# Reading a minibinder interface on peptidase C39

The starting design is a 63-residue minibinder that rests three β-strands against peptidase C39 from Deinococcus.

Target: MTAQAIVDFAPKVGMEARLYAGGSLDTVRTVIRLGLPLIARQSHIPRAGTVIPHWRVVVGYDDVRQQVYLMDPLLGDVQMSYSDFTRVWADHREQFALLYPPSWRVRAQQATG

Starting design: MKLLKVKIIEKNGKEYEEKIPEEAMVLIDSDGDGSAVYVFPKDDKLYVARKYKDGRITAIALN

Predicted structure:
């Protein structure tokens, strides 16, 4: 799955998508608190020496436990420590997409501003 | 228009089934075994859905 495929498909279902790089845990906190999914490009590492890029949807976080909650196409529900999350996201320049209906555009702009 | 059966789990834990138009579901990524993740809008909310390799679809609300 390419980033451009997500962006090109969104209008066909009446949504908008925008691509970003350089995300952070603060980006995750802001986006999730606004009720938006954050679609992160990450490394899936099933075993030593094997790296497979995935798009994962960030659906929550917990600052007390320092965990990020994601939906992965292969693994399903995934819980990552903040350190693991940032490490496998850095491999892809902290790239992410936001996907939202047009009525949420201002909310999405505020999340990345 | 093809409708897909989706088990929805709301933030309050309420579970119910809903039929969602296939064309409303944005594919985010998939695996070769038939599993996938989607995002779709419904009732001014966004949902994240997982399709399992057996074809079941479960979705959670983001708000």
């Amino acid at each position: 799955m390419t980033a451009q495929a997500i962006v090109d498909f969104a209008p066909k279902v009446g949504m908008e998508a925008r691509l970003y790089a350089g995300g952070s845990l603060d980006t995750v906190r802001t986006v999730i608190r606004l009720g938006l999914p954050l679609i992160a490009r990450q490394s899936h590492i099933p075993r030593a020496g094997t790296v497979i890029p995935h798009w994962r949807v960030v659906v929550g976080y917990d600052d007390v436990r320092q965990q990020v909650y994601l939906m992965d196409p292969l693994l399903g529900d995934v819980q990552m420590s903040y350190s693991d999350f940032t490490r496998v996201w850095a491999d892809h320049r902290e790239q992410f997409a936001l996907l939202y209906p047009p009525s949420w555009r201002v909310r999405a702009q505020q999340a990345t501003g | 228009m093809k409708l897909l059966k989706v088990k929805i789990i709301e933030k309050n834990g309420k579970e119910y089934e809903e039929k969602i138009p296939e064309e409303a579901m944005v594919l985010i990524d998939s695996d070769g075994d038939g599993s996938a993740v989607y995002v779709f809008p419904k009732d001014d909310k966004l949902y994240v859905a997982r399709k399992y390799k057996d074809g079941r679809i479960t979705a959670i609300a983001l708000n």

Binder V26, I28, V37, L46 and V48 cover a largely hydrophobic surface that includes target F9, P37, I39, V57 and M71. Binder D29, S35 and R50 hydrogen-bond to the target backbone at W55, P73 and L74, respectively.

All structures and effects on binding described here come from computation, not from experiment. Each step edits the incumbent, the best design so far, and is compared with it.

## Step 1

What do binder edits V39M and R50Y, on neighbouring strands, do?

Result: Predicted affinity is higher, and both edits carry forward. Binder V39 reaches only target L99, whereas the longer methionine adds P37, I39 and V57, plausibly filling hydrophobic space. Binder Y50 preserves the arginine's packing on target M71 and G76 and its backbone hydrogen bond to L74. Neither edit is tested alone.

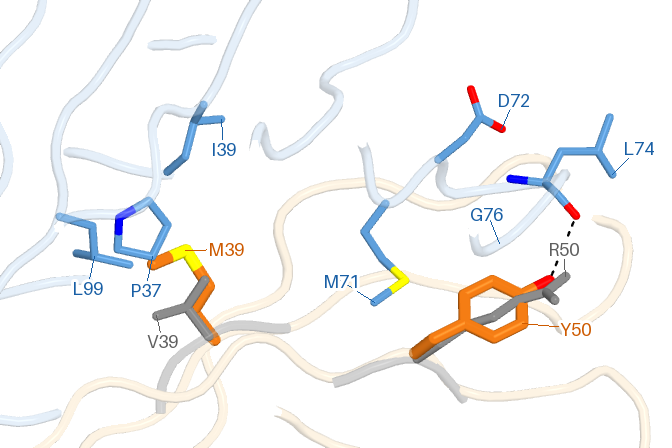
R50Y and V39M near target P37, I39, M71, L74 and L99, with old side chains gray, new ones orange and target residues blue. Only one of the repeated predictions is pictured each time, with dashes for its possible hydrogen bonds; a bond that most other predictions lack is treated as absent in the text.

## Step 2

How does the binder fare with strand edit A36I and loop edit D44S?

Result: It ranks far worse. In the incumbent, binder A36 grazes target P73, and binder D44 hydrogen-bonds to target S103 and W104. The variant has no reliable pose, so the cause stays open.

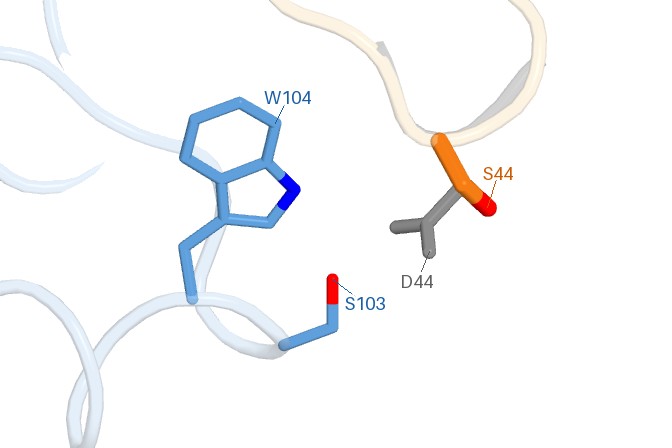
D44S near target S103 and W104, overlaid on the earlier pose.

## Step 3

What follows from loop edit E23K and strand edit P41L?

Result: The pair ranks better and joins the incumbent. Binder L41 keeps the proline's contact with target M15 and adds P101, perhaps extending the hydrophobic cover. Binder K23 only brushes target F9 and V13.

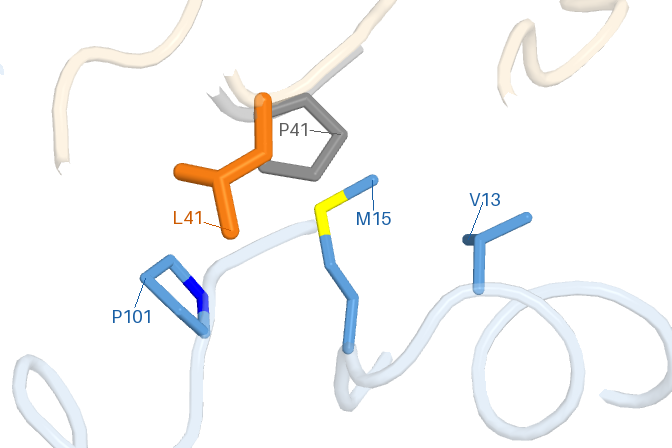
P41L beside target V13, M15 and P101.

## Step 4

How do strand edit I9K and loop edits A24L and D44P compare?

Result: Predicted affinity rises, and all three are kept. Binder position 9 stays off the interface, and 24 still skims target V13. Binder P44 gives up the hydrogen bond to target S103, which therefore seems dispensable, while binder L62 gains target I32. These contacts do not clearly explain the improvement.

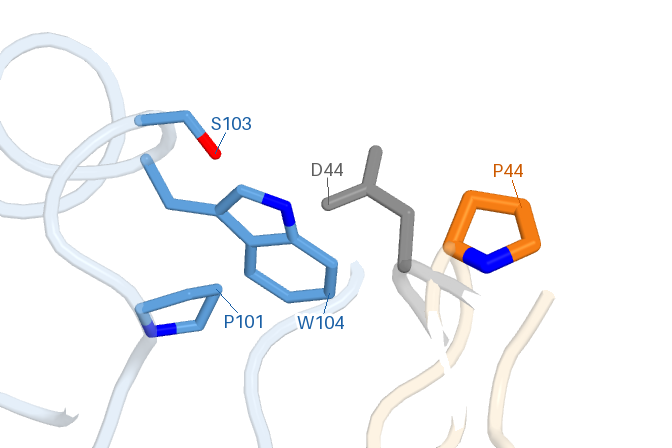
D44P near target P101, S103 and W104.

## Step 5

What happens with loop edit S35E and strand edits V37F and I60F?

Result: The ranking is much worse. The incumbent's S35 hydrogen-bonds to target P73, its V37 packs on target M71, D72 and P73, and its I60 meets target V59. Three larger side chains may crowd this region, but no dependable pose emerges to check.

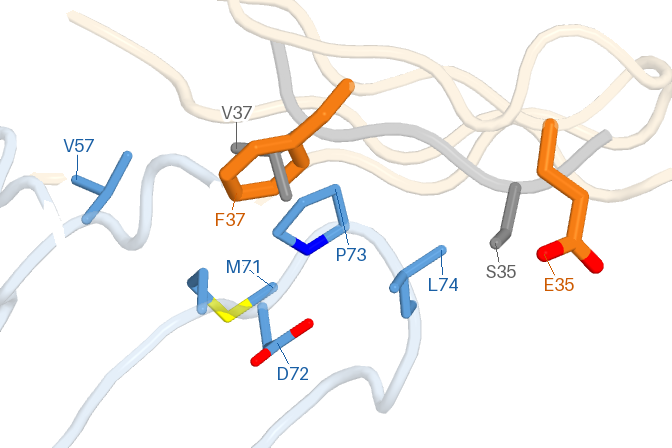
V37F and S35E near target M71, D72, P73 and L74.

## Step 6

What comes of strand edits I28V and A36S with loop edit L62K?

Result: Predicted affinity is lower. Binder V28 retains target I39 and V57, and binder S36 adds a backbone hydrogen bond with target P73. Binder K62 keeps target V59 but loses I32, G35 and P37, suggesting that a charged side chain suits this nonpolar patch poorly.

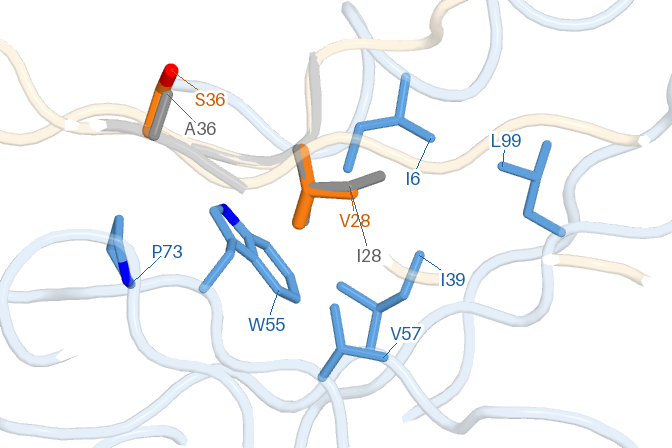
I28V and A36S near target I39, V57 and P73.

## Step 7

Where do loop edits K23Y and L62F leave the design?

Result: It ranks worse. Binder Y23 remains marginal to target F9 and V13, while binder F62 keeps the leucine's partners and adds target L36. The contacts do not account for the decline.

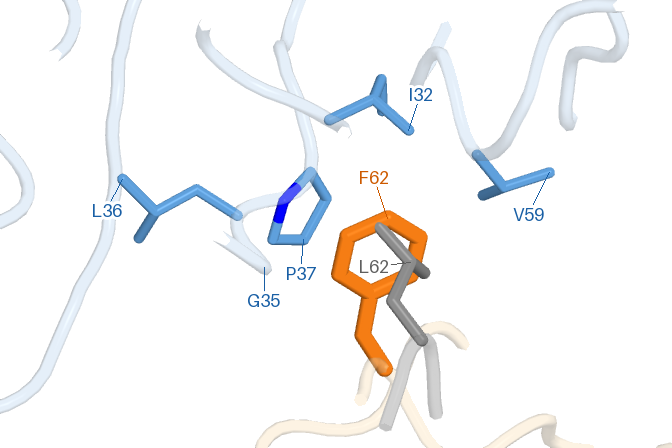
L62F against target I32, G35, L36, P37 and V59.

## Step 8

What is the effect of L27K and D29V, on one binder strand?

Result: Predicted affinity is far lower, and the pose is uncertain. Both original residues touch target M1, and binder D29 also packs on target W55 and P73 and hydrogen-bonds to the W55 backbone. Valine's side chain cannot hydrogen-bond, which may contribute.

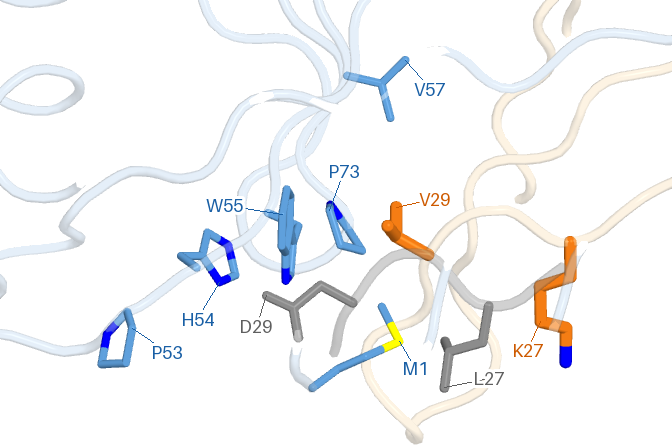
D29V and L27K near target M1, W55 and P73.

## Step 9

How does strand edit V26W do alongside L62F?

Result: The variant ranks far worse. Binder W26 spreads beyond target F9 and L99 to I6, A10, V13 and M15, while binder F62 misses target I32. Hydrogen bonds from binder D31 to target H54 and binder Y50 to target L74 disappear, so the bulky indole may shift the binder.

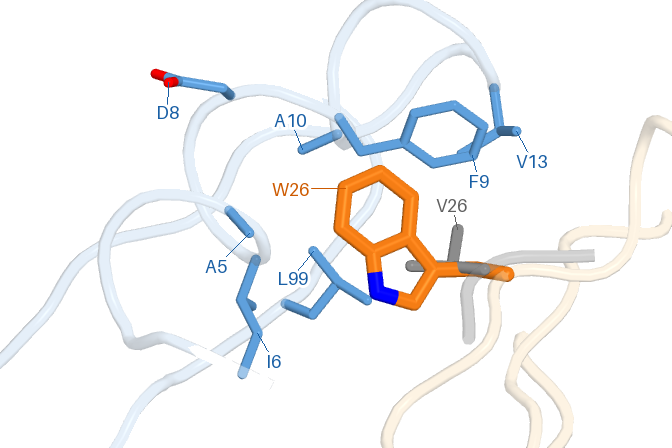
V26W among target I6, F9, A10, V13 and L99.

## Step 10

What about strand edit L27V with loop edit D31E?

Result: Predicted affinity is about unchanged, so the incumbent stays. Binder V27 still meets target M1. Binder E31 retains the hydrogen bond to target H54 and the packing on L74, and adds P73. Both edits preserve the side chain's chemistry, which probably explains the tolerance.

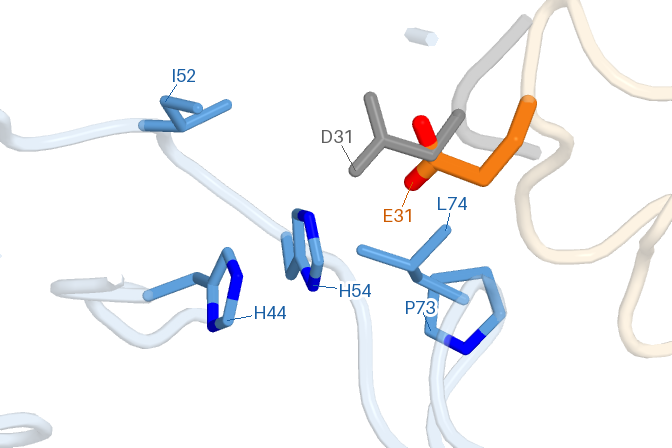
D31E near target H54, P73 and L74.

## Step 11

How do strand edits V37T, L41T and Y50W perform?

Result: They rank far worse. Binder T37 loses target M71 and D72, although binder T41 keeps target M15 and P101. Binder W50 still packs on target M71 and G76 but lacks the hydrogen bond to L74. That loss and the added polarity on a hydrophobic face could both matter.

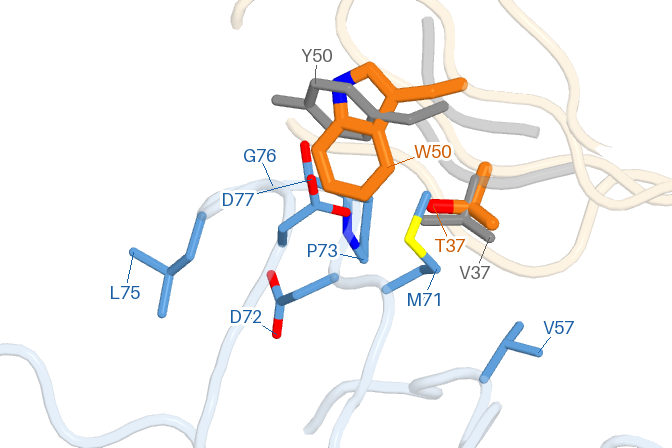
Y50W and V37T near target M71, D72, P73 and G76.

## Step 12

What do strand edits S30A, L46I and Y50F produce?

Result: Predicted affinity drops steeply. Binder position 30 stays barely in reach of target P73. Binder I46 trades target M15 and W104 for Y100 and P101. Binder F50 packs more widely but, lacking the hydroxyl, loses the hydrogen bond to target L74, a possible contributor.

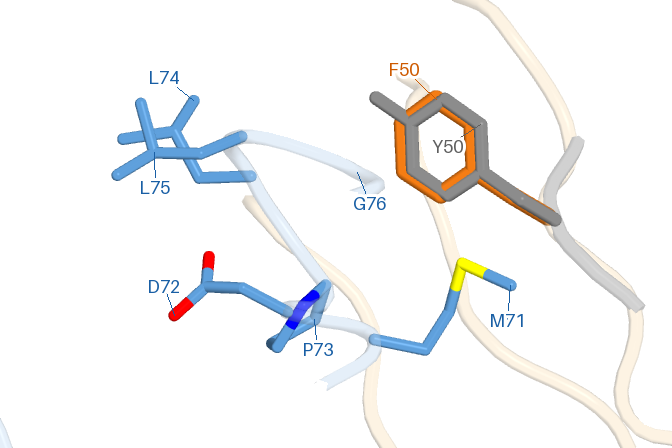
Y50F beside target M71, P73, L74 and G76.

## Step 13

Where do strand edit M25V and loop edit P44L rank?

Result: They rank worse. Both binder positions remain peripheral, 25 near target F9 and 44 near target W104. Binder L41 loses target M15 and binder L62 loses target I32, hinting at an indirect effect.

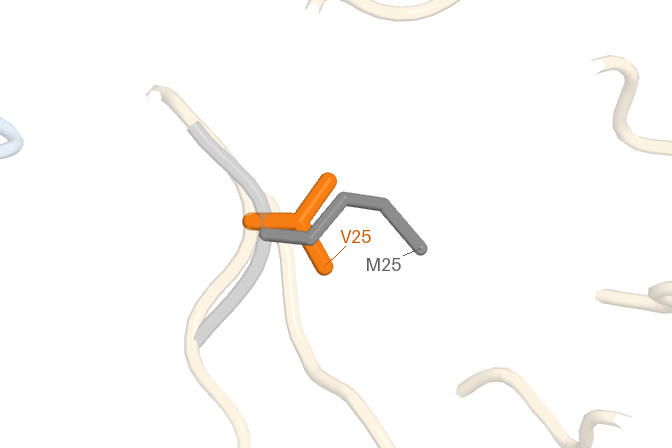
M25V, with no target residue close enough to draw.

## Step 14

What happens when strand edit M25L accompanies L27K and D29V?

Result: Predicted affinity is far lower than the incumbent's, with no trustworthy pose. Binder M25 only grazes target F9, and replacing it does not offset the pair from step 8, which alters the residues facing target M1 and W55.

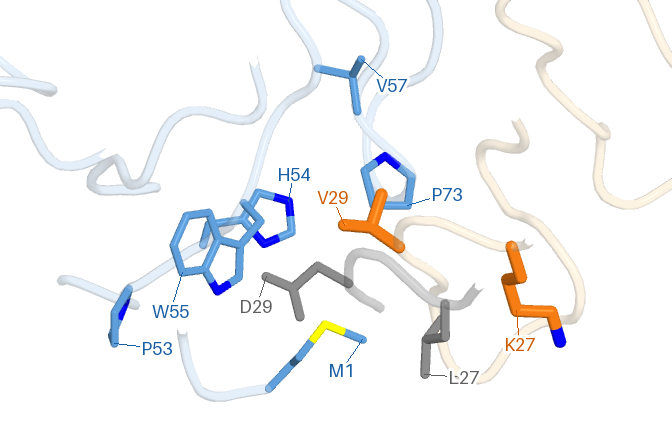
D29V and L27K near target M1, H54, W55 and P73.

## Step 15

How does loop edit S35N combine with strand edit I60W?

Result: The combination ranks much worse. Binder N35 loses the serine's hydrogen bond to target P73. Binder W60 meets target M71 instead of V59, and binder V48 loses target P37 and V59. The larger side chains may disturb the fit.

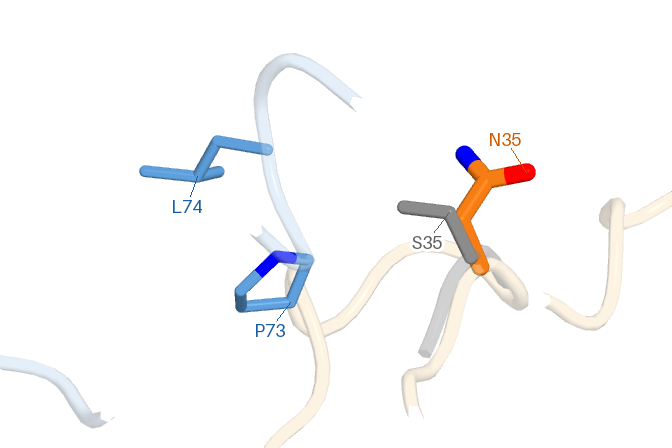
S35N beside target P73 and L74.

## Step 16

What results from strand edit I28H and loop edit D31T?

Result: Predicted affinity falls sharply, and no pose is reliable. Histidine puts a polar ring where binder I28 packs on target I39 and V57, and threonine removes the carboxylate next to target H54. Either could be costly.

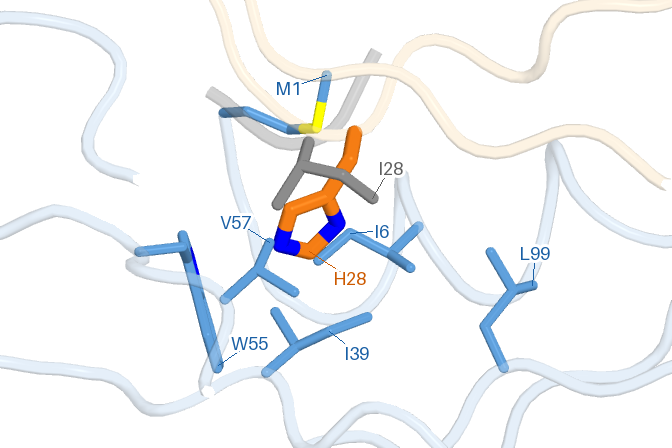
I28H near target I39, W55, V57 and L99.

## Step 17

What do strand edits D29Q and L46V change?

Result: The design ranks far worse. Binder Q29 keeps the hydrogen bond to target W55 but exchanges M1 for H54. The shorter binder V46 holds target M15 and loses P37 and W104. Hydrogen bonds to target H54 and L74 also vanish, so keeping the W55 bond appears insufficient.

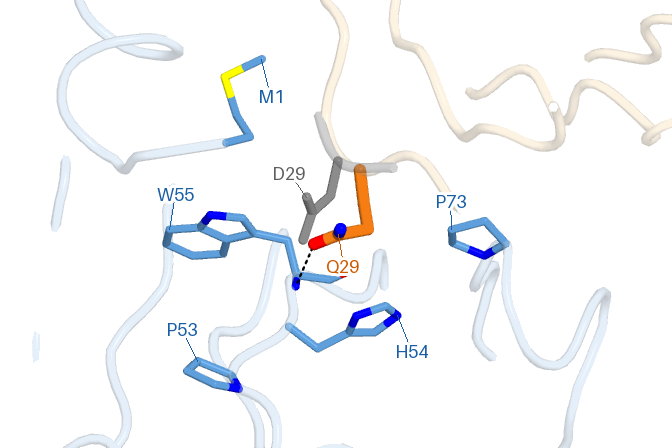
D29Q near target M1, H54, W55 and P73.

## Step 18

How do strand edits I28Q and L46E fare?

Result: Predicted affinity is much lower, and the pose is unresolved. Binder I28 covers target I39 and V57, and binder L46 covers target M15, P37 and W104. Burying an amide and a carboxylate against these nonpolar residues is probably unfavorable.

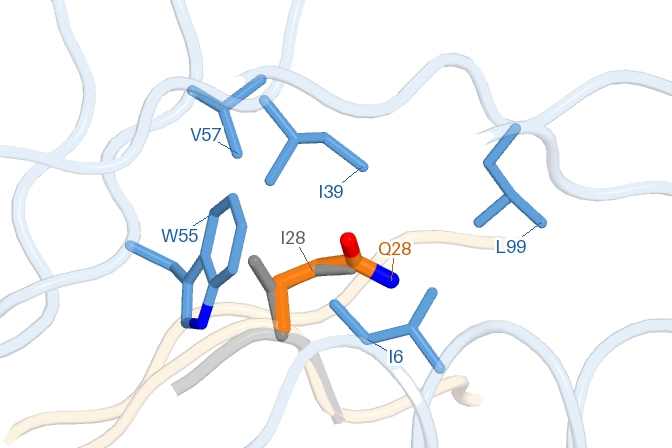
I28Q near target I39, V57 and L99, overlaid on the earlier pose.

## What this target wants

The best design comes from step 4 and carries I9K, E23K, A24L, V39M, P41L, D44P and R50Y. It ranks far better than the start, with a confidently predicted interface.

Final design: MKLLKVKIKEKNGKEYEEKIPEKLMVLIDSDGDGSAVYMFLKDPKLYVAYKYKDGRITAIALN

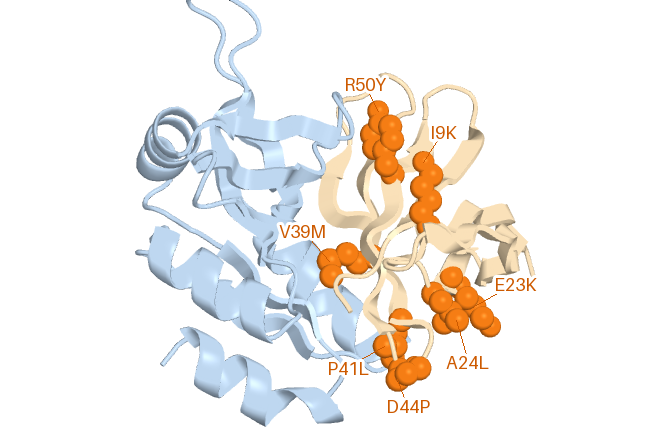
The whole final complex, with the target pale blue, the binder pale orange and side chains that differ from the start as orange spheres.

Because edits come in groups, single-position preferences are inferences. The predictions favor moderate-sized hydrophobic side chains on the binder: V26, I28, M39 and L41 over target F9, M15, I39, V57 and L99, with V37, L46, V48, I60 and L62 covering target P37, V59, M71 and W104.

They also favor keeping the binder's hydrogen bonds: D29 to target W55, aspartate or glutamate at 31 to target H54, S35 to target P73, and Y50 to target L74. Designs rank worse when their edits include aromatics at binder 26, 37, 60 or 62, polar residues at 28, 37, 46 or 62, or a ring at 50 without tyrosine's hydroxyl, so these are the choices to avoid.